# Fitting a minibinder to a strand edge and its neighboring helix

This site on ufm1-specific protease 1-like, a protein from Eumetazoa, poses a mixed chemical problem. An exposed strand offers backbone hydrogen bonds, while the helix beside it carries hydrophobic side chains interspersed with acidic ones. A binder has to accommodate all three within a small area.

Target sequence: MESNVLYNVHVGLETPGDQPPSCVAKDYGYYHYCIDGFNDVGWGCGYRTLQTICSWVHLSVSIEKKPGFTIPSVQEIQRILINIGDKKDDFFGSKSWIGSFEVCLVLDQLYDIQSKIVHIRPGCLNVIETEFLKDHFMNFKSPVMMGGDVDNASKCILGITHNSKLREREVYLLVLDPHFTTAGETTAKDLQRDGWVSWRRLSDFDQNSFYNFCLPQVSAI

Starting design, a 65-residue minibinder: MRRRLSIAKILRKFLDFIANKGPTIIEILLSKSGLKKIREFRPDDDDDEDDFYNFLYDILIKKRR

Computed backbone of the complex, before any changes:
């Protein structure tokens, strides 16, 4: 693990709503733009979300780890996708983004982890039941990748809660935003204050976008 | 020259196709065995996409095998 990686950066946030949250368990590292000195600003958020998930697998899942096994770099992820035949050779070193399906393929290749993909039609995020996220955080507790088409920025989902009052029923997602770049010494409290990890109302997401969730189907220890 | 399509792109196209046909929410499980079947049955880019979409529907939507 790189020494400048912050861990469990959501701990200490006040939970909105009136229900206990269902959240990620155990440790994960926060991966974001430029964290390793490699400049991926503008295109790397999917890779960084995958690295956050990989860190959780290494820290929180009972898999046999060999000496020297590490979280794959952006370019190592690109090579994995080429080696399994999903991308052509010119993908290595490119600035091409990855989405939920590439994340699924990499988790399968690296860790033999299967993933559930949940696709929600444009404009339907507000009106669906989000029980699949609650079930995921109850049964598996891994970080979740969220992507879309109009709102195409990759996001890591760490939890869900809601307000159960009839007039004010709202669902909240705990969002870890990979678009941050380091500005000197940064603490988890700084990230929370500035909104890089935050609870967001489901109704505040883009109403014209479809959304996909990649849900790794593996449980914490 | 024949070109094998990306599994990620094919699955993305498949979900777009299914979503435009009706359901508000679609859940699929990409298991190791399912991915293996997709790799084994994935045709080149000249083959009929409708047959491949029917195959994907059978293994991903119609419930597990």

All structures here, and all verdicts on whether a substitution helps, hurts or leaves binding unchanged, are computed rather than measured.

Initially, binder residues 25–30 form a strand that pairs with the target's Ser115, Ile117 and His119. The binder's first helix lies against the target's Phe101, with its tip at Asp86, and its second helix meets the target's Leu105, Asp108 and Asp112. Each variant is built from and compared with the reference, the best design so far.

## The paired strand and the first helix

The variant p.Ser6Lys/p.Ile28Asn is predicted to bind far worse than the starting design. In the reference, the binder's loop residue Ser6 hydrogen-bonds to target Asp86, and its strand residue Ile28 rests against target Ile117. The variant cannot be placed reliably on the target, so its contacts are unknown. Losing the serine hydroxyl or putting a polar amide on a hydrophobic surface could each be costly.

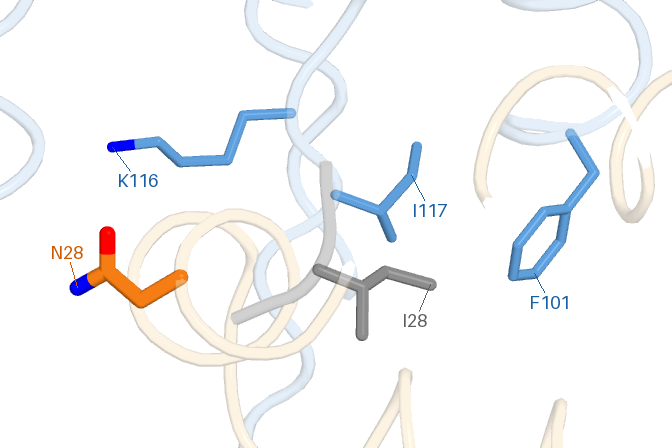
The p.Ile28Asn substitution, overlaid on the reference pose, with the old side chain in gray, the new one in orange and target Phe101, Lys116 and Ile117 in blue. Dashes in these pictures mark polar contacts in a single prediction; the text follows the consensus of the predictions, so the two can differ.

In the loop before the binder's strand, p.Pro23Val is predicted to strengthen binding and becomes the reference. Both proline and valine only graze target Arg121, so local contacts do not explain the gain. Elsewhere, binder Lys32 gains a salt bridge to target Asp108, while binder Gly22 and Leu30 lose contacts with target Arg121 and Phe101, respectively. Removing proline's backbone constraint may let the binder settle differently.

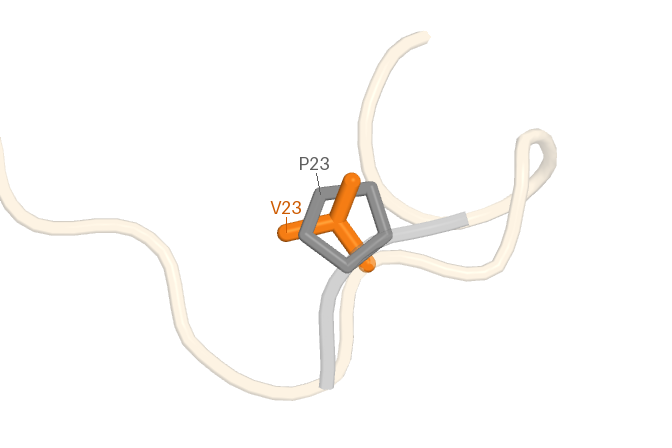
The p.Pro23Val substitution, with no target residue near enough to draw.

Predicted affinity decreases sharply with p.Leu15Ala. From the first helix, leucine reaches both Phe101 and His119 of the target, spanning its helix and strand. Alanine's methyl group is probably too short to fill that space, and no dependable bound arrangement emerges.

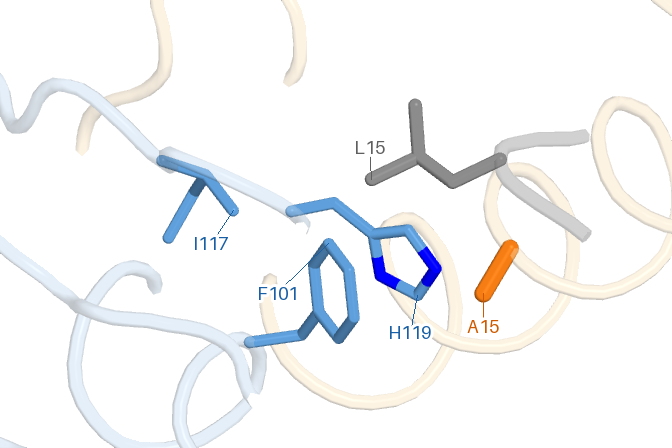
The p.Leu15Ala substitution, overlaid on the reference pose near target Phe101, Ile117 and His119.

At the tip of the same helix, p.Ile7Glu is predicted to be strongly deleterious. Glutamate retains isoleucine's backbone hydrogen bond to target Asp86 and its contact with target Leu105, but brings a negative charge close to that aspartate. Repulsion and a poorer match to the leucine are likely causes.

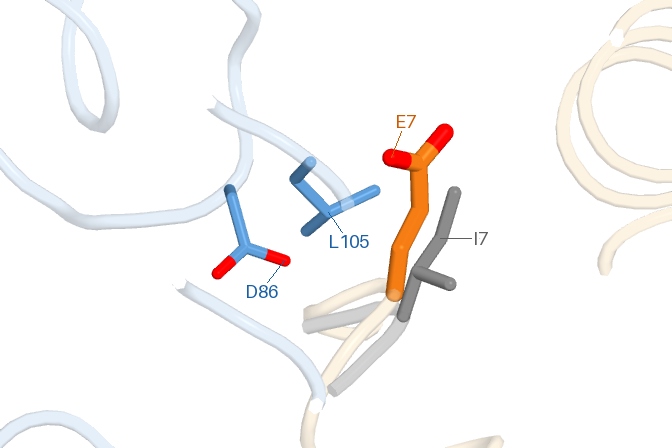
The p.Ile7Glu substitution beside target Asp86 and Leu105.

The pair p.Arg12Tyr/p.Gly22Tyr is predicted to impair binding severely. In the reference, Arg12 on the binder's first helix lies against target Phe101 and forms a salt bridge with target Glu102, while Gly22 in the binder's loop brushes target Arg121. The variant's placement is too uncertain to assign contacts. Tyrosine cannot replace arginine's charge or glycine's flexibility, and either loss might matter.

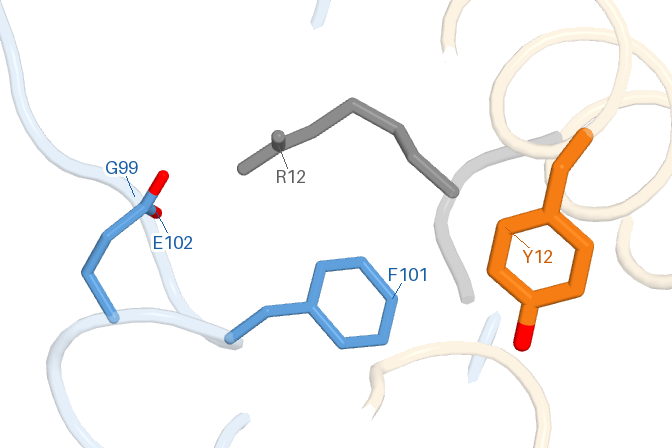
The p.Arg12Tyr substitution, overlaid on the reference pose near target Gly99, Phe101 and Glu102.

On the strand, p.Ile28Trp is predicted to weaken binding greatly. Backbone pairing with target Ile117 survives, but side-chain packing against it disappears. Binder Leu29 and Leu35 also lose their respective contacts with target Gln114 and Leu105, while binder Thr24 and Ile25 pick up target Ile128. This suggests that the bulky, rigid indole fits poorly and shifts the binder.

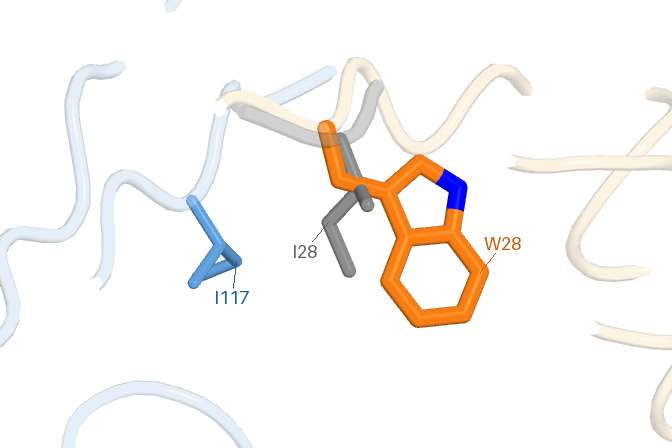
The p.Ile28Trp substitution next to target Ile117.

With p.Ala8Ser/p.Ile28Met, predicted affinity increases, and both substitutions join Val23 in the reference. On the first helix, Ser8 gives up alanine's contact with target Phe101, but keeps the backbone bond to target Asp86 and adds hydrogen bonds to the target's Asp86, Lys87 and Glu102. On the strand, Met28 preserves both interactions with target Ile117 and also reaches Phe101. A small hydroxyl seems suited to the charged cluster, and a flexible nonpolar chain to the hydrophobic patch, although their contributions cannot be separated.

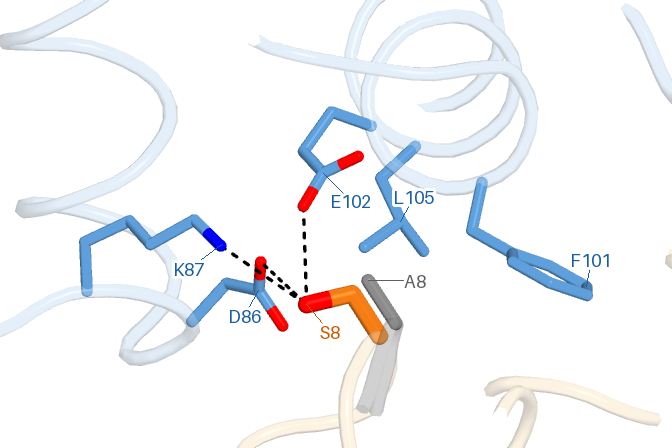
The p.Ala8Ser substitution among target Asp86, Lys87, Phe101, Glu102 and Leu105.

## The second helix and the length of the strand

The variant p.Arg4Gln/p.Leu35Lys is predicted to bind much worse than this new reference. Binder loop position 4 goes from no stable contact to a glancing one with target Gly85. On the second helix, Lys35 trades leucine's packing against target Leu105 and Asp108 for a salt bridge to Asp108. Meanwhile, binder Arg39 loses its own bridge to that aspartate, and binder Leu30 loses its backbone bond to target Ser115. The lost hydrophobic contact is a plausible cause, though the lysine is not tested alone.

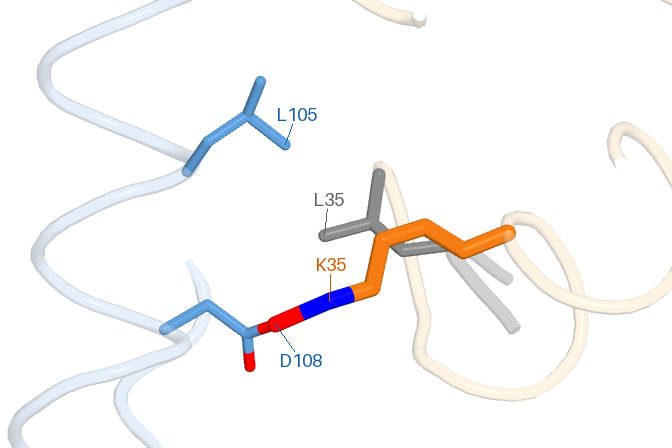
The p.Leu35Lys substitution facing target Leu105 and Asp108.

Just before the strand, p.Thr24Lys is predicted to be neutral, so the reference keeps threonine. Either residue pairs with the backbone of target Arg121 and touches target Cys124. A main-chain hydrogen bond needs no particular side chain, which may explain the tolerance.

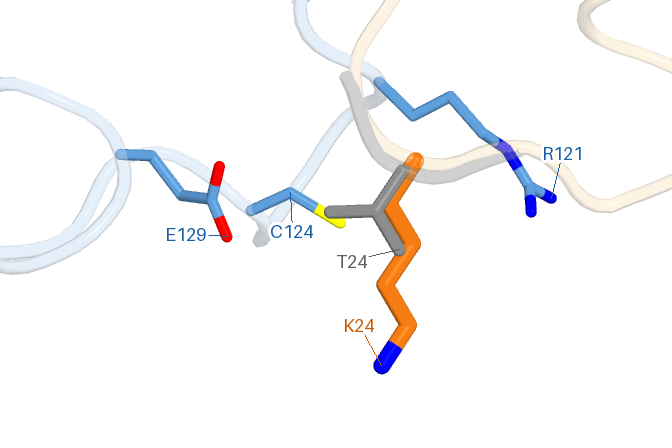
The p.Thr24Lys substitution with target Arg121, Cys124 and Glu129.

Within the strand, p.Met28Ile/p.Leu30Met is predicted to be highly deleterious. Both positions keep their backbone bonds, but position 28 stops packing against target Phe101 and Ile117, and position 30 against target Cys104 and Ile117. Binder Lys32 also loses its salt bridge to target Asp108. Strand pairing alone appears insufficient. Since Ile28 packs against the target in earlier references, the trouble may lie in this combination of side chains.

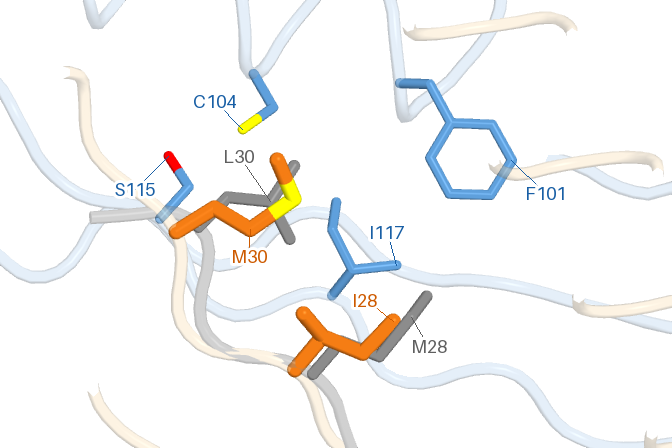
The p.Met28Ile/p.Leu30Met substitutions with target Phe101, Cys104, Ser115 and Ile117.

Predicted affinity is essentially unchanged by p.Ser6Gly/p.Leu30Met, which is not carried forward. With Met28 present, binder Met30 keeps leucine's contacts and adds packing against target Phe101 and Ser115. Binder Gly6 loses serine's hydrogen bonds to target Asp86, and the second helix loses its salt bridges to target Asp108, while binder Arg42 gains a hydrogen bond to target Gly85. These gains and losses may offset one another.

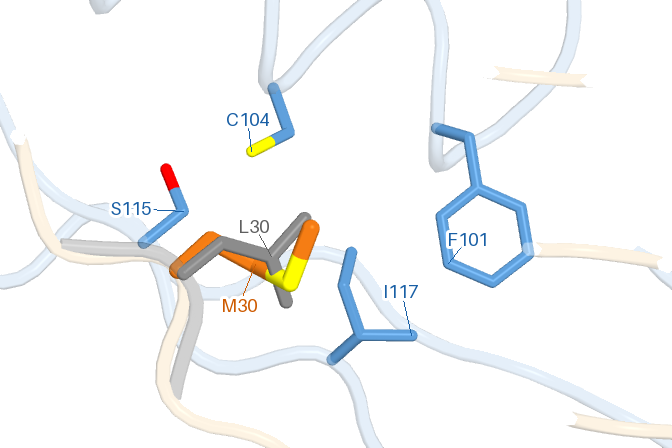
The p.Leu30Met substitution with target Phe101, Cys104, Ser115 and Ile117.

The strand substitution p.Leu29Pro is predicted to weaken binding. Leucine rests on target Gln114, whereas proline only skims target Ser115 and Lys116. Besides giving up that packing, proline lacks an amide hydrogen and restricts the backbone, which probably suits this strand poorly.

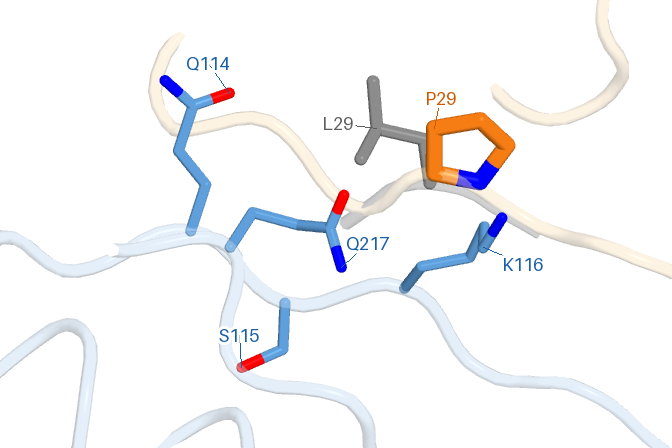
The p.Leu29Pro substitution near target Gln114, Ser115, Lys116 and Gln217.

## The loops and their neighbors

The variant p.Val23Glu/p.Leu30Met is predicted to bind about as well as the reference, which stays in place. Like valine, glutamate in the loop makes only marginal contact with target Arg121. Binder Met30 again keeps leucine's contacts and adds target Phe101, suggesting that methionine is acceptable here when position 28 is also methionine.

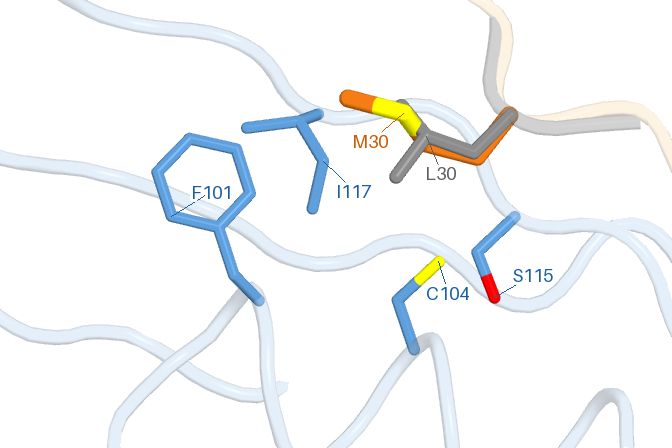
The p.Leu30Met substitution beside target Phe101, Cys104, Ser115 and Ile117.

In the binder's acidic loop, p.Asp45Gly is predicted to be neutral and is not retained. Neither residue makes a lasting contact with the target, so this charge appears to contribute little to the interface.

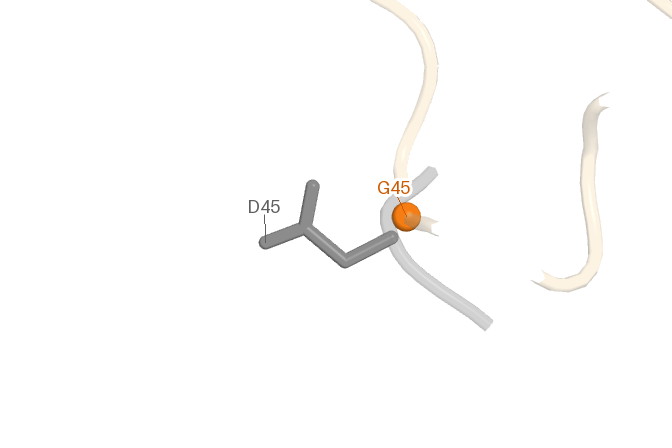
The p.Asp45Gly substitution, with no target residue close enough to show.

The pair p.Ser8His/p.Gly22Met is predicted to impair binding drastically. In the reference, binder Ser8 hydrogen-bonds to the target's Asp86, Lys87 and Glu102, and the backbone of binder Gly22 bonds to target Arg121. The variant yields no trustworthy bound structure. Histidine may crowd a site that accepts alanine and serine, or methionine may disfavor a loop shape available to glycine.

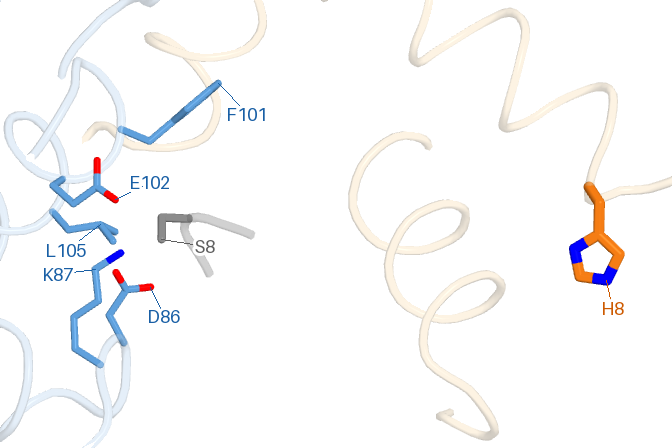
The p.Ser8His substitution, overlaid on the reference pose among target Asp86, Lys87, Phe101, Glu102 and Leu105.

## The whole interface

The best design overall carries p.Ala8Ser/p.Pro23Val/p.Ile28Met. It is predicted to bind better than the start, and its interface is modelled with confidence.

Final sequence: MRRRLSISKILRKFLDFIANKGVTIIEMLLSKSGLKKIREFRPDDDDDEDDFYNFLYDILIKKRR

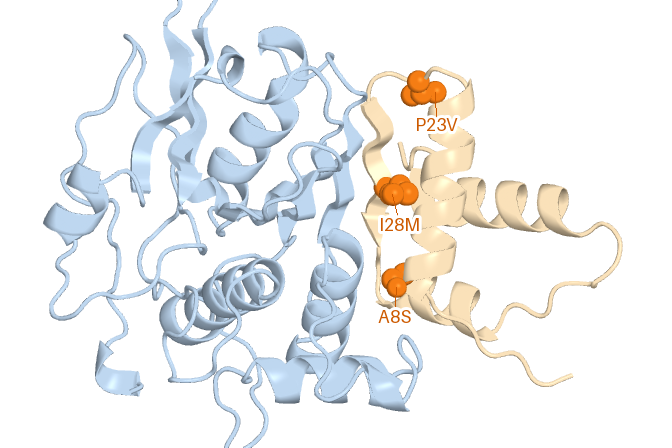
The final complex, with the target in pale blue, the binder in pale orange and side chains that differ from the start as orange spheres.

The predictions favor a binder that pairs its backbone with the target from Ser115 to Arg121 and supports that pairing with nonpolar side chains. Binder Leu15, Met28 and Leu30 cover the target patch formed by Phe101, Cys104, Ile117 and His119, while binder Ile7 and Leu35 cover target Leu105. Around this core, the favored design has a small hydrogen-bonding residue at position 8, Arg12 facing target Glu102, and Lys32 and Arg39 facing target Asp108. Valine is preferred to proline at binder position 23, and positions 24 and 45 tolerate the substitutions tried.

The predictions argue against shortening the binder's Leu15, or placing an acid at position 7, tryptophan at 28 or proline at 29. Less certainly, because the evidence comes from paired substitutions, they also disfavor polar residues at 28 and 35, large ones at 8 and 22, and loss of the positive charge at 12.